User: What is the target, and where does the binder sit on it?

Target sequence: MSDAFTLDPVQRREDVRHPRLRLLYDAWAAAIVPGRDLPDIDRLLPAAQAVVGDDLWCLDIAVCGGRMDFIGRHFGRSTIANYGMDPTGRPISDFARQPVFARVMRVLGSVASSGQPQRFTAEQSVMSDGRLLEVEALALPVAGMDGGLSGVLGATTARPG

Starting binder sequence: SSSEKALFVRVKEKKLSEEELKFLEEIVERARKKLKAQGYDVSDKEEVVVFFGNDENPGYIVFAVPESDLTEEEKKKIRKIKKKSRKEQ

Here is the predicted structure of the unmutated complex.
Amino acid sequence: MSDAFTLDPVQRREDVRHPRLRLLYDAWAAAIVPGRDLPDIDRLLPAAQAVVGDDLWCLDIAVCGGRMDFIGRHFGRSTIANYGMDPTGRPISDFARQPVFARVMRVLGSVASSGQPQRFTAEQSVMSDGRLLEVEALALPVAGMDGGLSGVLGATTARPG
Amino acid sequence: SSSEKALFVRVKEKKLSEEELKFLEEIVERARKKLKAQGYDVSDKEEVVVFFGNDENPGYIVFAVPESDLTEEEKKKIRKIKKKSRKEQ
Repeated sequence: MSDAFTLDPVQRREDVRHPRLRLLYDAWAAAIVPGRDLPDIDRLLPAAQAVVGDDLWCLDIAVCGGRMDFIGRHFGRSTIANYGMDPTGRPISDFARQPVFARVMRVLGSVASSGQPQRFTAEQSVMSDGRLLEVEALALPVAGMDGGLSGVLGATTARPG
Repeated sequence: SSSEKALFVRVKEKKLSEEELKFLEEIVERARKKLKAQGYDVSDKEEVVVFFGNDENPGYIVFAVPESDLTEEEKKKIRKIKKKSRKEQ
């Protein structure tokens, strides 16, 4: 009934199709130091930027009225263009009336609740400017200073469908 | 906006002492009471992040609370619990 898309847990790089997203997964895994389950966001962010560049996005876990939300930390230029605005510093719930952001909320929530990397795919995803795009995204849990899950980092590949 | 950064907790229940579990339960109960007093419906666990152990997270205690709702002492204690609960065998 809702906008159709697929979410799949990612346990190995071969679960991801797009080669640059595979490289992002590799960078994420390599940034996990011994004794930890998740990489520090500050250590990962430069490595992720080097691999996926303008397709990168990153958000902090937040709450609004007892419901999970996410506040934008970093968005690459391609991500901003696909969303039609720069959500840095703003909660995603401000934009959830648009289908693309409602989907984003579900993807981010899946990572936060599972604590595991997730792969998102959709053959026709409607962007904020009305474009129909074919999408694969990788969403990865990341840690804050206490070593625990505090945010989600990922990248989205999109092209006209 | 009403959204604010949260201290997110996802910890293995079996790694907690009884005292630590009670402390986290008290934090969650206080958060539920505050939300209820503000008019939110807290009866649907799927609509409220403040919850303990569900089918998606068997064996975990999972919740998020605004950092502003916690004293510095409470934040420090939660962070210690999170560090203890992370793998380390």

Model: The target is a PAS domain-containing protein from Alphaproteobacteria, possibly just one domain of it. The site centers on the target's strands around Ile61, Val63 and Met68 and the turn at Gly65 and Gly66, with further patches near Ser114 and Asp146. The first strand of the 89-residue minibinder pairs with the target's backbone at Ile61 and Val63. All structures and binding effects here are computed estimates, untested by experiment.

User: What happens with p.Arg10His, p.Asn57Thr and p.Lys82Gln together in the binder?

Model: This mutant is disfavored by the calculation, so the starting design remains the incumbent, the best so far. In that design, strand residue Arg10 and loop residue Asn57 hydrogen-bond to the backbone of target Ser114 and Ser113, respectively. Lys82, in the second helix, forms a salt bridge with target Asp146. The mutant cannot be placed reliably, so its contacts are unknown, and no single substitution can be blamed.

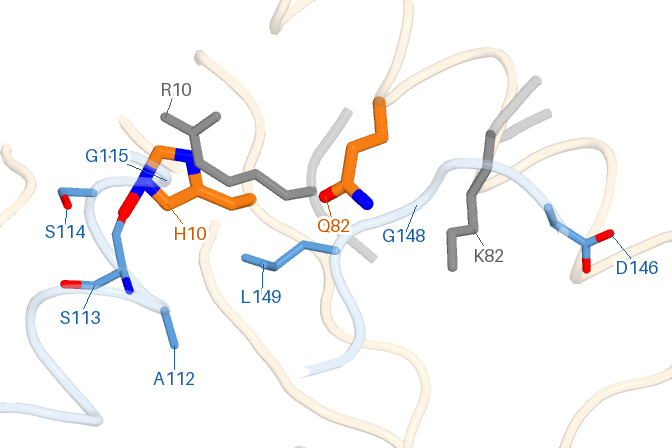
The substitutions p.Arg10His and p.Lys82Gln are shown near target Ser114 and Asp146, with old side chains gray, new ones orange and target residues blue. The close-ups each come from a single predicted structure, whose polar contacts are dashed; the description keeps to bonds found in a majority of the models.

User: And p.Val50Gln, in a binder loop?

Model: The calculation favors it, and it becomes the incumbent. Val50 only grazes target Gly66, and the more polar Gln50 has no lasting contact with the target, so the contacts do not explain the gain.

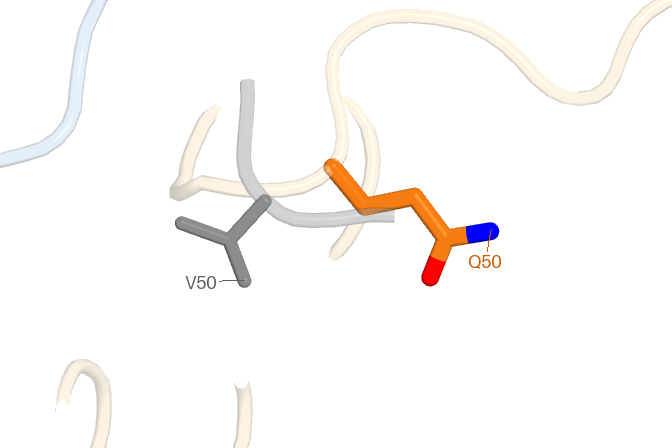
The substitution p.Val50Gln is shown, with no target residue near enough to draw.

User: How about p.Arg10Gly, p.Pro66Ser and p.Arg86Leu?

Model: The combination is disfavored and is dropped. The binder adopts a different pose. Arg10 lies against target Ser113 and Ser114 and hydrogen-bonds to their backbone, whereas Gly10 merely brushes Ser113. In the second strand, Ser66 loses the proline's packing against target Val63. In the second helix, Arg86 rests on target Gly147, while Leu86 ends up faintly touching target Ser113 and Ser114. Any of these losses could contribute.

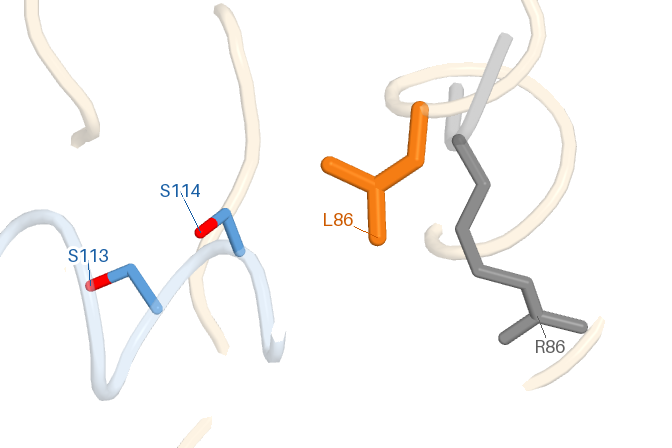
The substitution p.Arg86Leu appears beside target Ser113 and Ser114, with the old binder superimposed on the new pose.

User: What does p.Leu35Ile do in the first helix?

Model: The calculation is essentially indifferent, and Leu35 stays. Leucine covers target Gly65 and Gly66, while isoleucine meets only Gly66. A similarly sized hydrophobic side chain seems to serve about equally well against this turn.

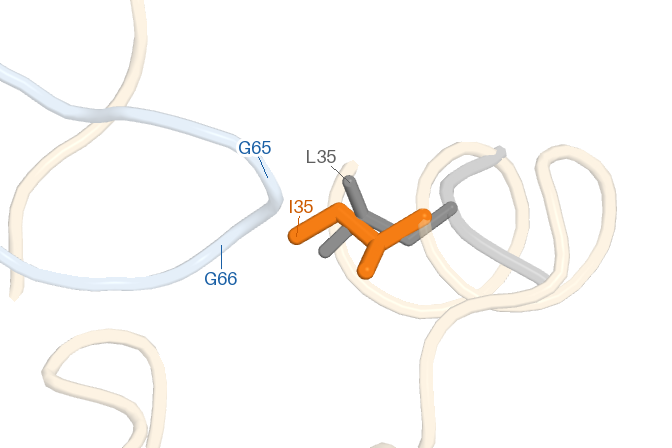
The substitution p.Leu35Ile is drawn with target Gly65 and Gly66.

User: What about p.Arg86Ile?

Model: This substitution is favored by the calculation and joins Gln50 in the incumbent. Ile86 keeps the arginine's contact with target Gly147 and adds packing against target Arg36. Nearby, binder Lys82 gains packing against target Asp146 and Gly148, and binder Lys83 against Asp146, although binder Ala6 loses its packing with target Ile61. Replacing a positive charge with a nonpolar group beside a target arginine plausibly helps this helix settle.

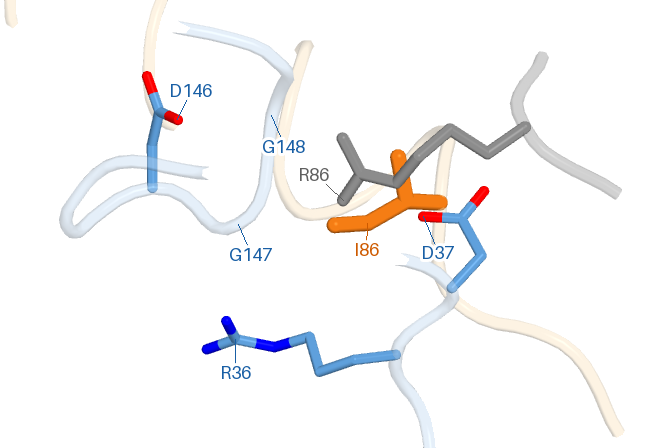
The substitution p.Arg86Ile is shown among target Arg36, Asp37, Asp146, Gly147 and Gly148.

User: How does p.Asn57Asp fare?

Model: It is disfavored, so the incumbent keeps Asn57. At this stage the asparagine only skims target Ser113, and the aspartate only skims target Ser114. Such light contacts explain little, though aspartate adds a charge and cannot donate a side-chain hydrogen bond, which may suit nearby backbone carbonyls poorly.

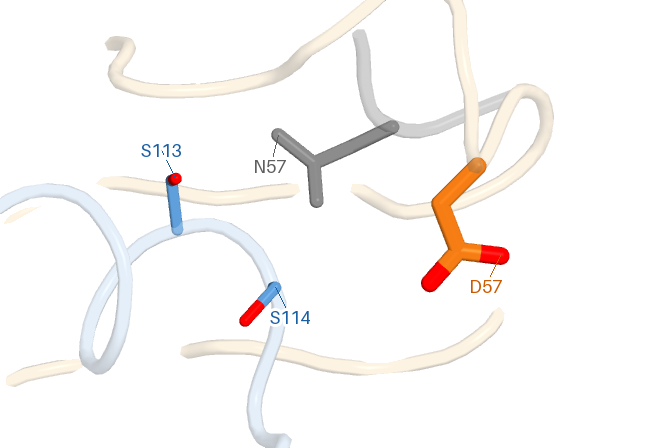
The substitution p.Asn57Asp appears next to target Ser113 and Ser114.

User: What comes of p.Lys5Arg, p.Phe8Ile and p.Glu67Lys?

Model: The calculation favors this mutant, and all three substitutions carry forward. In the first strand, Lys5 sits near the like charge of target Arg73, whereas Arg5 forms a salt bridge with target Asp60 and lies against target Ile71. Phe8 contacts target Ile61, Ala112 and Leu149. The smaller, strand-friendly Ile8 trades Ala112 for target Met68 and adds a backbone hydrogen bond with Leu149. In a loop, Lys67 hydrogen-bonds to target Ser150, where Glu67 has no steady partner.

Elsewhere, binder Leu7 gains contact with target Gly148 and binder Lys82 gains a salt bridge with target Asp37, while binder Ser3 and Arg10 lose some contacts. Better charge pairing and a closer strand fit are plausible reasons, but the credit cannot be divided.

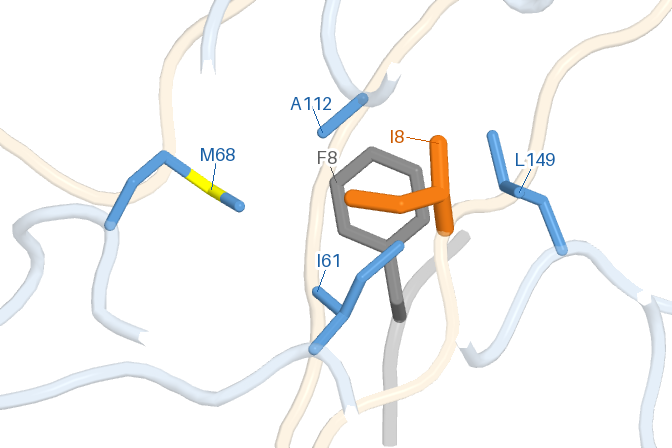
The substitution p.Phe8Ile is drawn with target Ile61, Met68, Ala112 and Leu149.

User: And p.Arg79Ala, in the second helix?

Model: It comes out about level with the incumbent, which is retained. Arg79 leans on target Asp146, and alanine scarcely reaches it. Despite the opposite charges of arginine and aspartate, that contact apparently adds little to predicted binding.

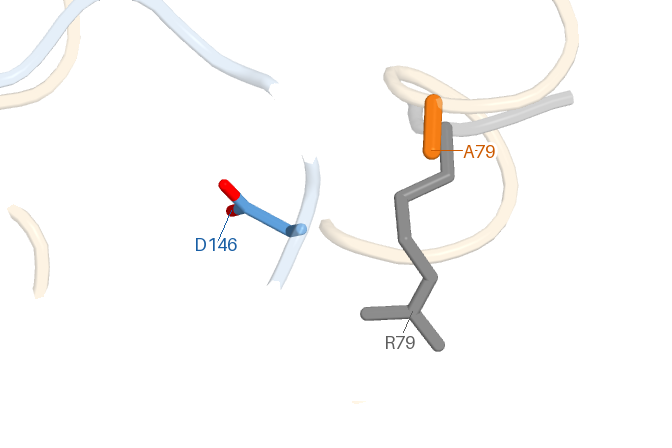
The substitution p.Arg79Ala is shown beside target Asp146.

User: What about p.Glu4Asp, p.Val48Asn and p.Lys82Ala?

Model: Together they are strongly disfavored by the calculation, and none is kept. Binder position 4 retains its backbone hydrogen bond with target Val63, and loop position 48 still just grazes target Gly66. Ala82, however, loses both the lysine's salt bridge with target Asp37 and its hydrogen bond to the backbone of target Gly147. Binder Ser3 also lets go of target Asp69. Losing the lysine is a tempting explanation, but this mutant does not isolate it.

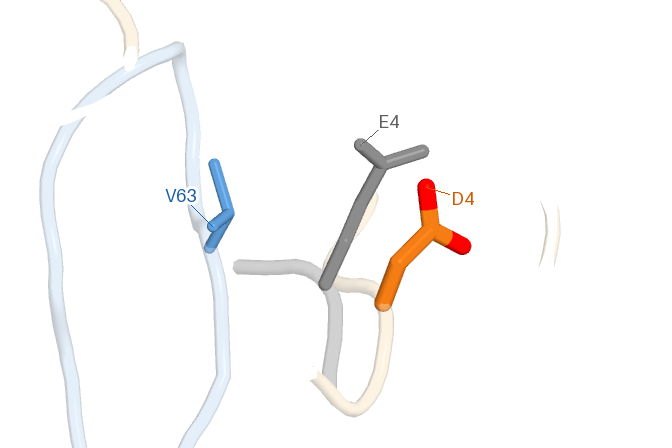
The substitution p.Glu4Asp appears with target Val63.

User: What does p.Arg10Ser do?

Model: The calculation strongly disfavors it, so Arg10 stays. Arginine rests against target Ser114 and hydrogen-bonds to its backbone, while serine makes no stable contact. Packing also disappears between binder Ile8 and target Met68, and between binder Glu47 and target Arg67. The long hydrogen-bond donor probably anchors this end of the strand, which also fits the disfavored mutants carrying histidine or glycine here.

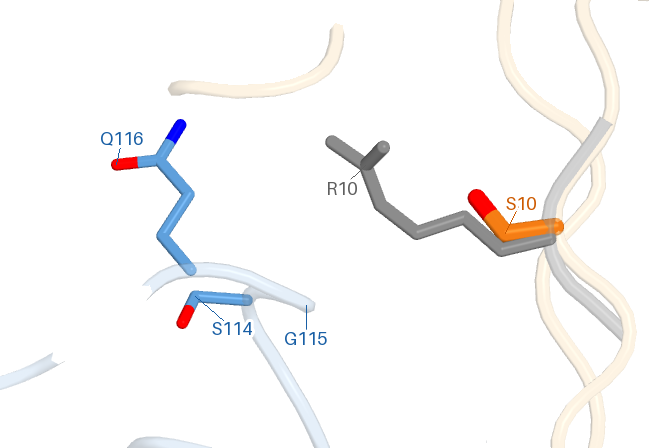
The substitution p.Arg10Ser is shown near target Ser114, Gly115 and Gln116.

User: How do p.Tyr40Ser, p.Phe51Trp and p.Ile86Arg fare?

Model: They are disfavored by a wide margin, and the incumbent stands. In the binder's loops, Ser40 replaces the tyrosine's packing against target Gly65 with a hydrogen bond to its backbone, and Trp51 keeps the phenylalanine's contact with target Met68 while also reaching target Ser113. Arg86, like Ile86, lies against target Arg36 and Asp37, and it adds a hydrogen bond to the Arg36 backbone.

Added contacts therefore need not improve a design. Binder Ile8 loses target Met68, and the mutant reverses a substitution favored on its own, though the loop changes may share the cost.

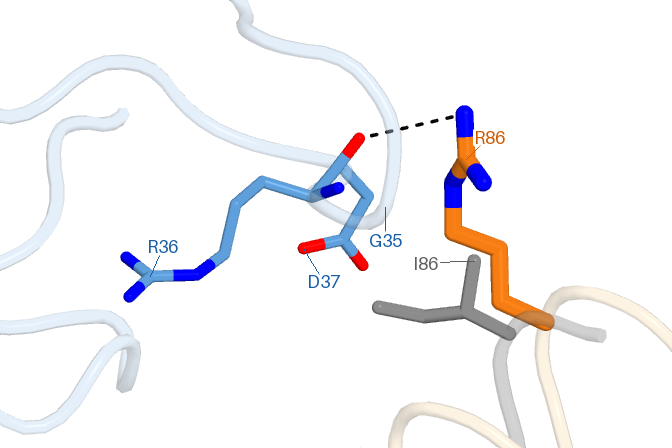
The substitution p.Ile86Arg is drawn with target Gly35, Arg36 and Asp37.

User: What happens with p.Ser1Asn, p.Ser3Asp and p.Ile86Val?

Model: This mutant is heavily disfavored and is set aside. At the binder's N-terminus, position 1 swaps a faint contact with target Cys64 for one with target Ile71. Ser3 hydrogen-bonds to target Asp69 and nestles against it and Ile71, but Asp3 holds neither, perhaps because the two carboxylates repel. The shorter Val86 only brushes target Asp37, giving up the isoleucine's packing there and against target Arg36. Either region could account for the result.

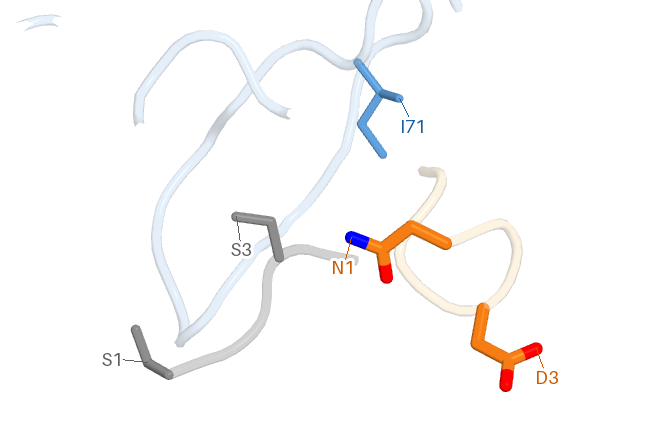
The substitutions p.Ser3Asp and p.Ser1Asn appear near target Ile71, with the old binder superimposed on the new pose.

User: And p.Ala6Glu, p.Tyr40Ala and p.Lys83Tyr?

Model: The calculation strongly disfavors the set, leaving the incumbent unchanged. Ala6 pairs with the backbone of target Ile61 and fits against target Ile61, Ala62 and Val63. Tyr40 covers target Gly65, and helix residue Lys83 hardly meets target Gly35. No reliable placement emerges for the mutant. A larger, charged glutamate might fit badly on that nonpolar stretch of strand, but this is only an inference.

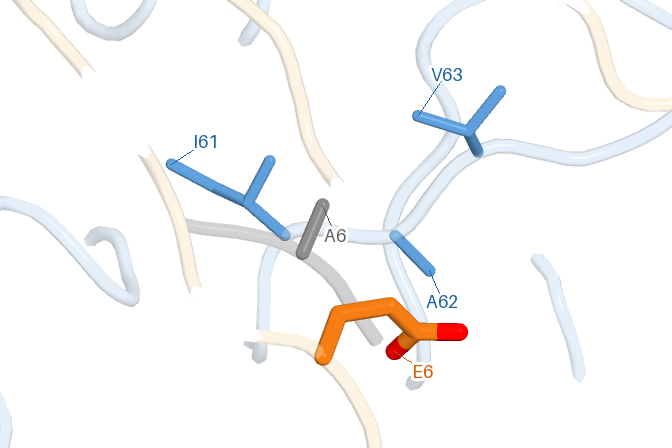
The substitution p.Ala6Glu is shown with target Ile61, Ala62 and Val63.

User: What does p.Glu4Asp do alone?

Model: It is disfavored, and Glu4 remains. Both residues make the backbone hydrogen bond with target Val63, but the mutant loses the one between binder Val49 and target Gly66. Binder Ser3 also loses packing against target Asp69, as does binder Ile8 against target Met68. Aspartate suits strands less well than glutamate and may shift the fit. The penalty is smaller than when p.Val48Asn and p.Lys82Ala accompany it, suggesting that at least one of those adds a cost.

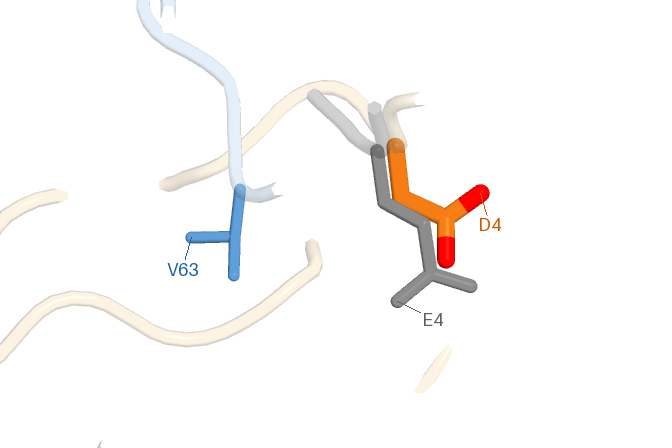
The substitution p.Glu4Asp is drawn beside target Val63.

User: What if p.Glu4Asp is combined with p.Arg5Lys and p.Ile8Phe?

Model: That mutant is strongly disfavored by the calculation and is not adopted. The substitutions affect Glu4's position opposite target Val63, Arg5's salt bridge with target Asp60, and Ile8's fit against target Ile61, Met68 and Leu149. The new pose is too uncertain to read contacts from. Since p.Glu4Asp alone costs less, Arg5, Ile8 or both probably matter.

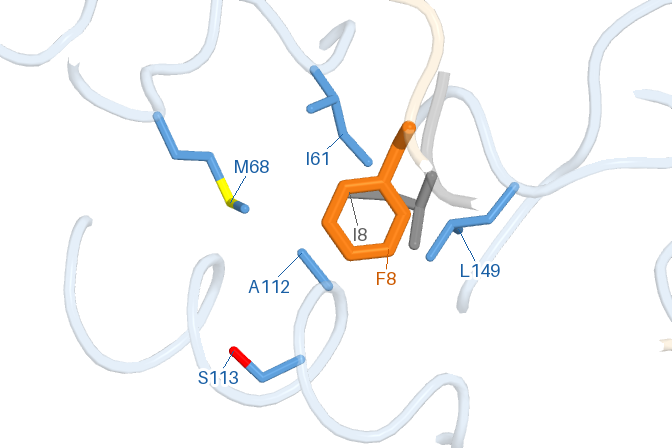
The substitution p.Ile8Phe appears among target Ile61, Met68, Ala112, Ser113 and Leu149.

User: Which design is best overall?

Model: It is the incumbent carrying p.Lys5Arg, p.Phe8Ile, p.Val50Gln, p.Glu67Lys and p.Arg86Ile. The calculation strongly favors it over the start, and its interface is predicted with confidence.

Final sequence: SSSERALIVRVKEKKLSEEELKFLEEIVERARKKLKAQGYDVSDKEEVVQFFGNDENPGYIVFAVPKSDLTEEEKKKIRKIKKKSIKEQ

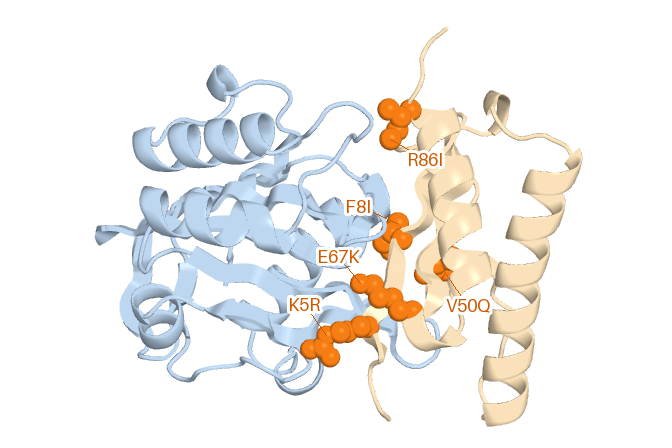
The whole final complex is shown with the target pale blue, the binder pale orange and the side chains that differ from the start as orange spheres.

User: What does this target want from a binder?

Model: The predictions favor a binder strand that pairs with the backbone of target Ile61, Val63 and Leu149. On that strand, single substitutions support a long hydrogen-bond donor, Arg10, reaching target Ser114, and glutamate over aspartate at position 4. In the second helix, they support nonpolar Ile86 beside target Arg36. Binder Gln50 and Asn57 are also preferred, for less clear reasons.

Grouped substitutions give more tentative support to a small polar Ser3 by target Asp69, a small Ala6, a branched hydrophobic Ile8, and positive Arg5 and Lys82 facing target Asp60 and Asp37. Binder positions 35 and 79 tolerate the changes tried.

The predictions argue against shortening binder Arg10, putting aspartate at binder position 4 or 57, and returning arginine to position 86. Less certainly, they also argue against acidic side chains at binder positions 3 and 6.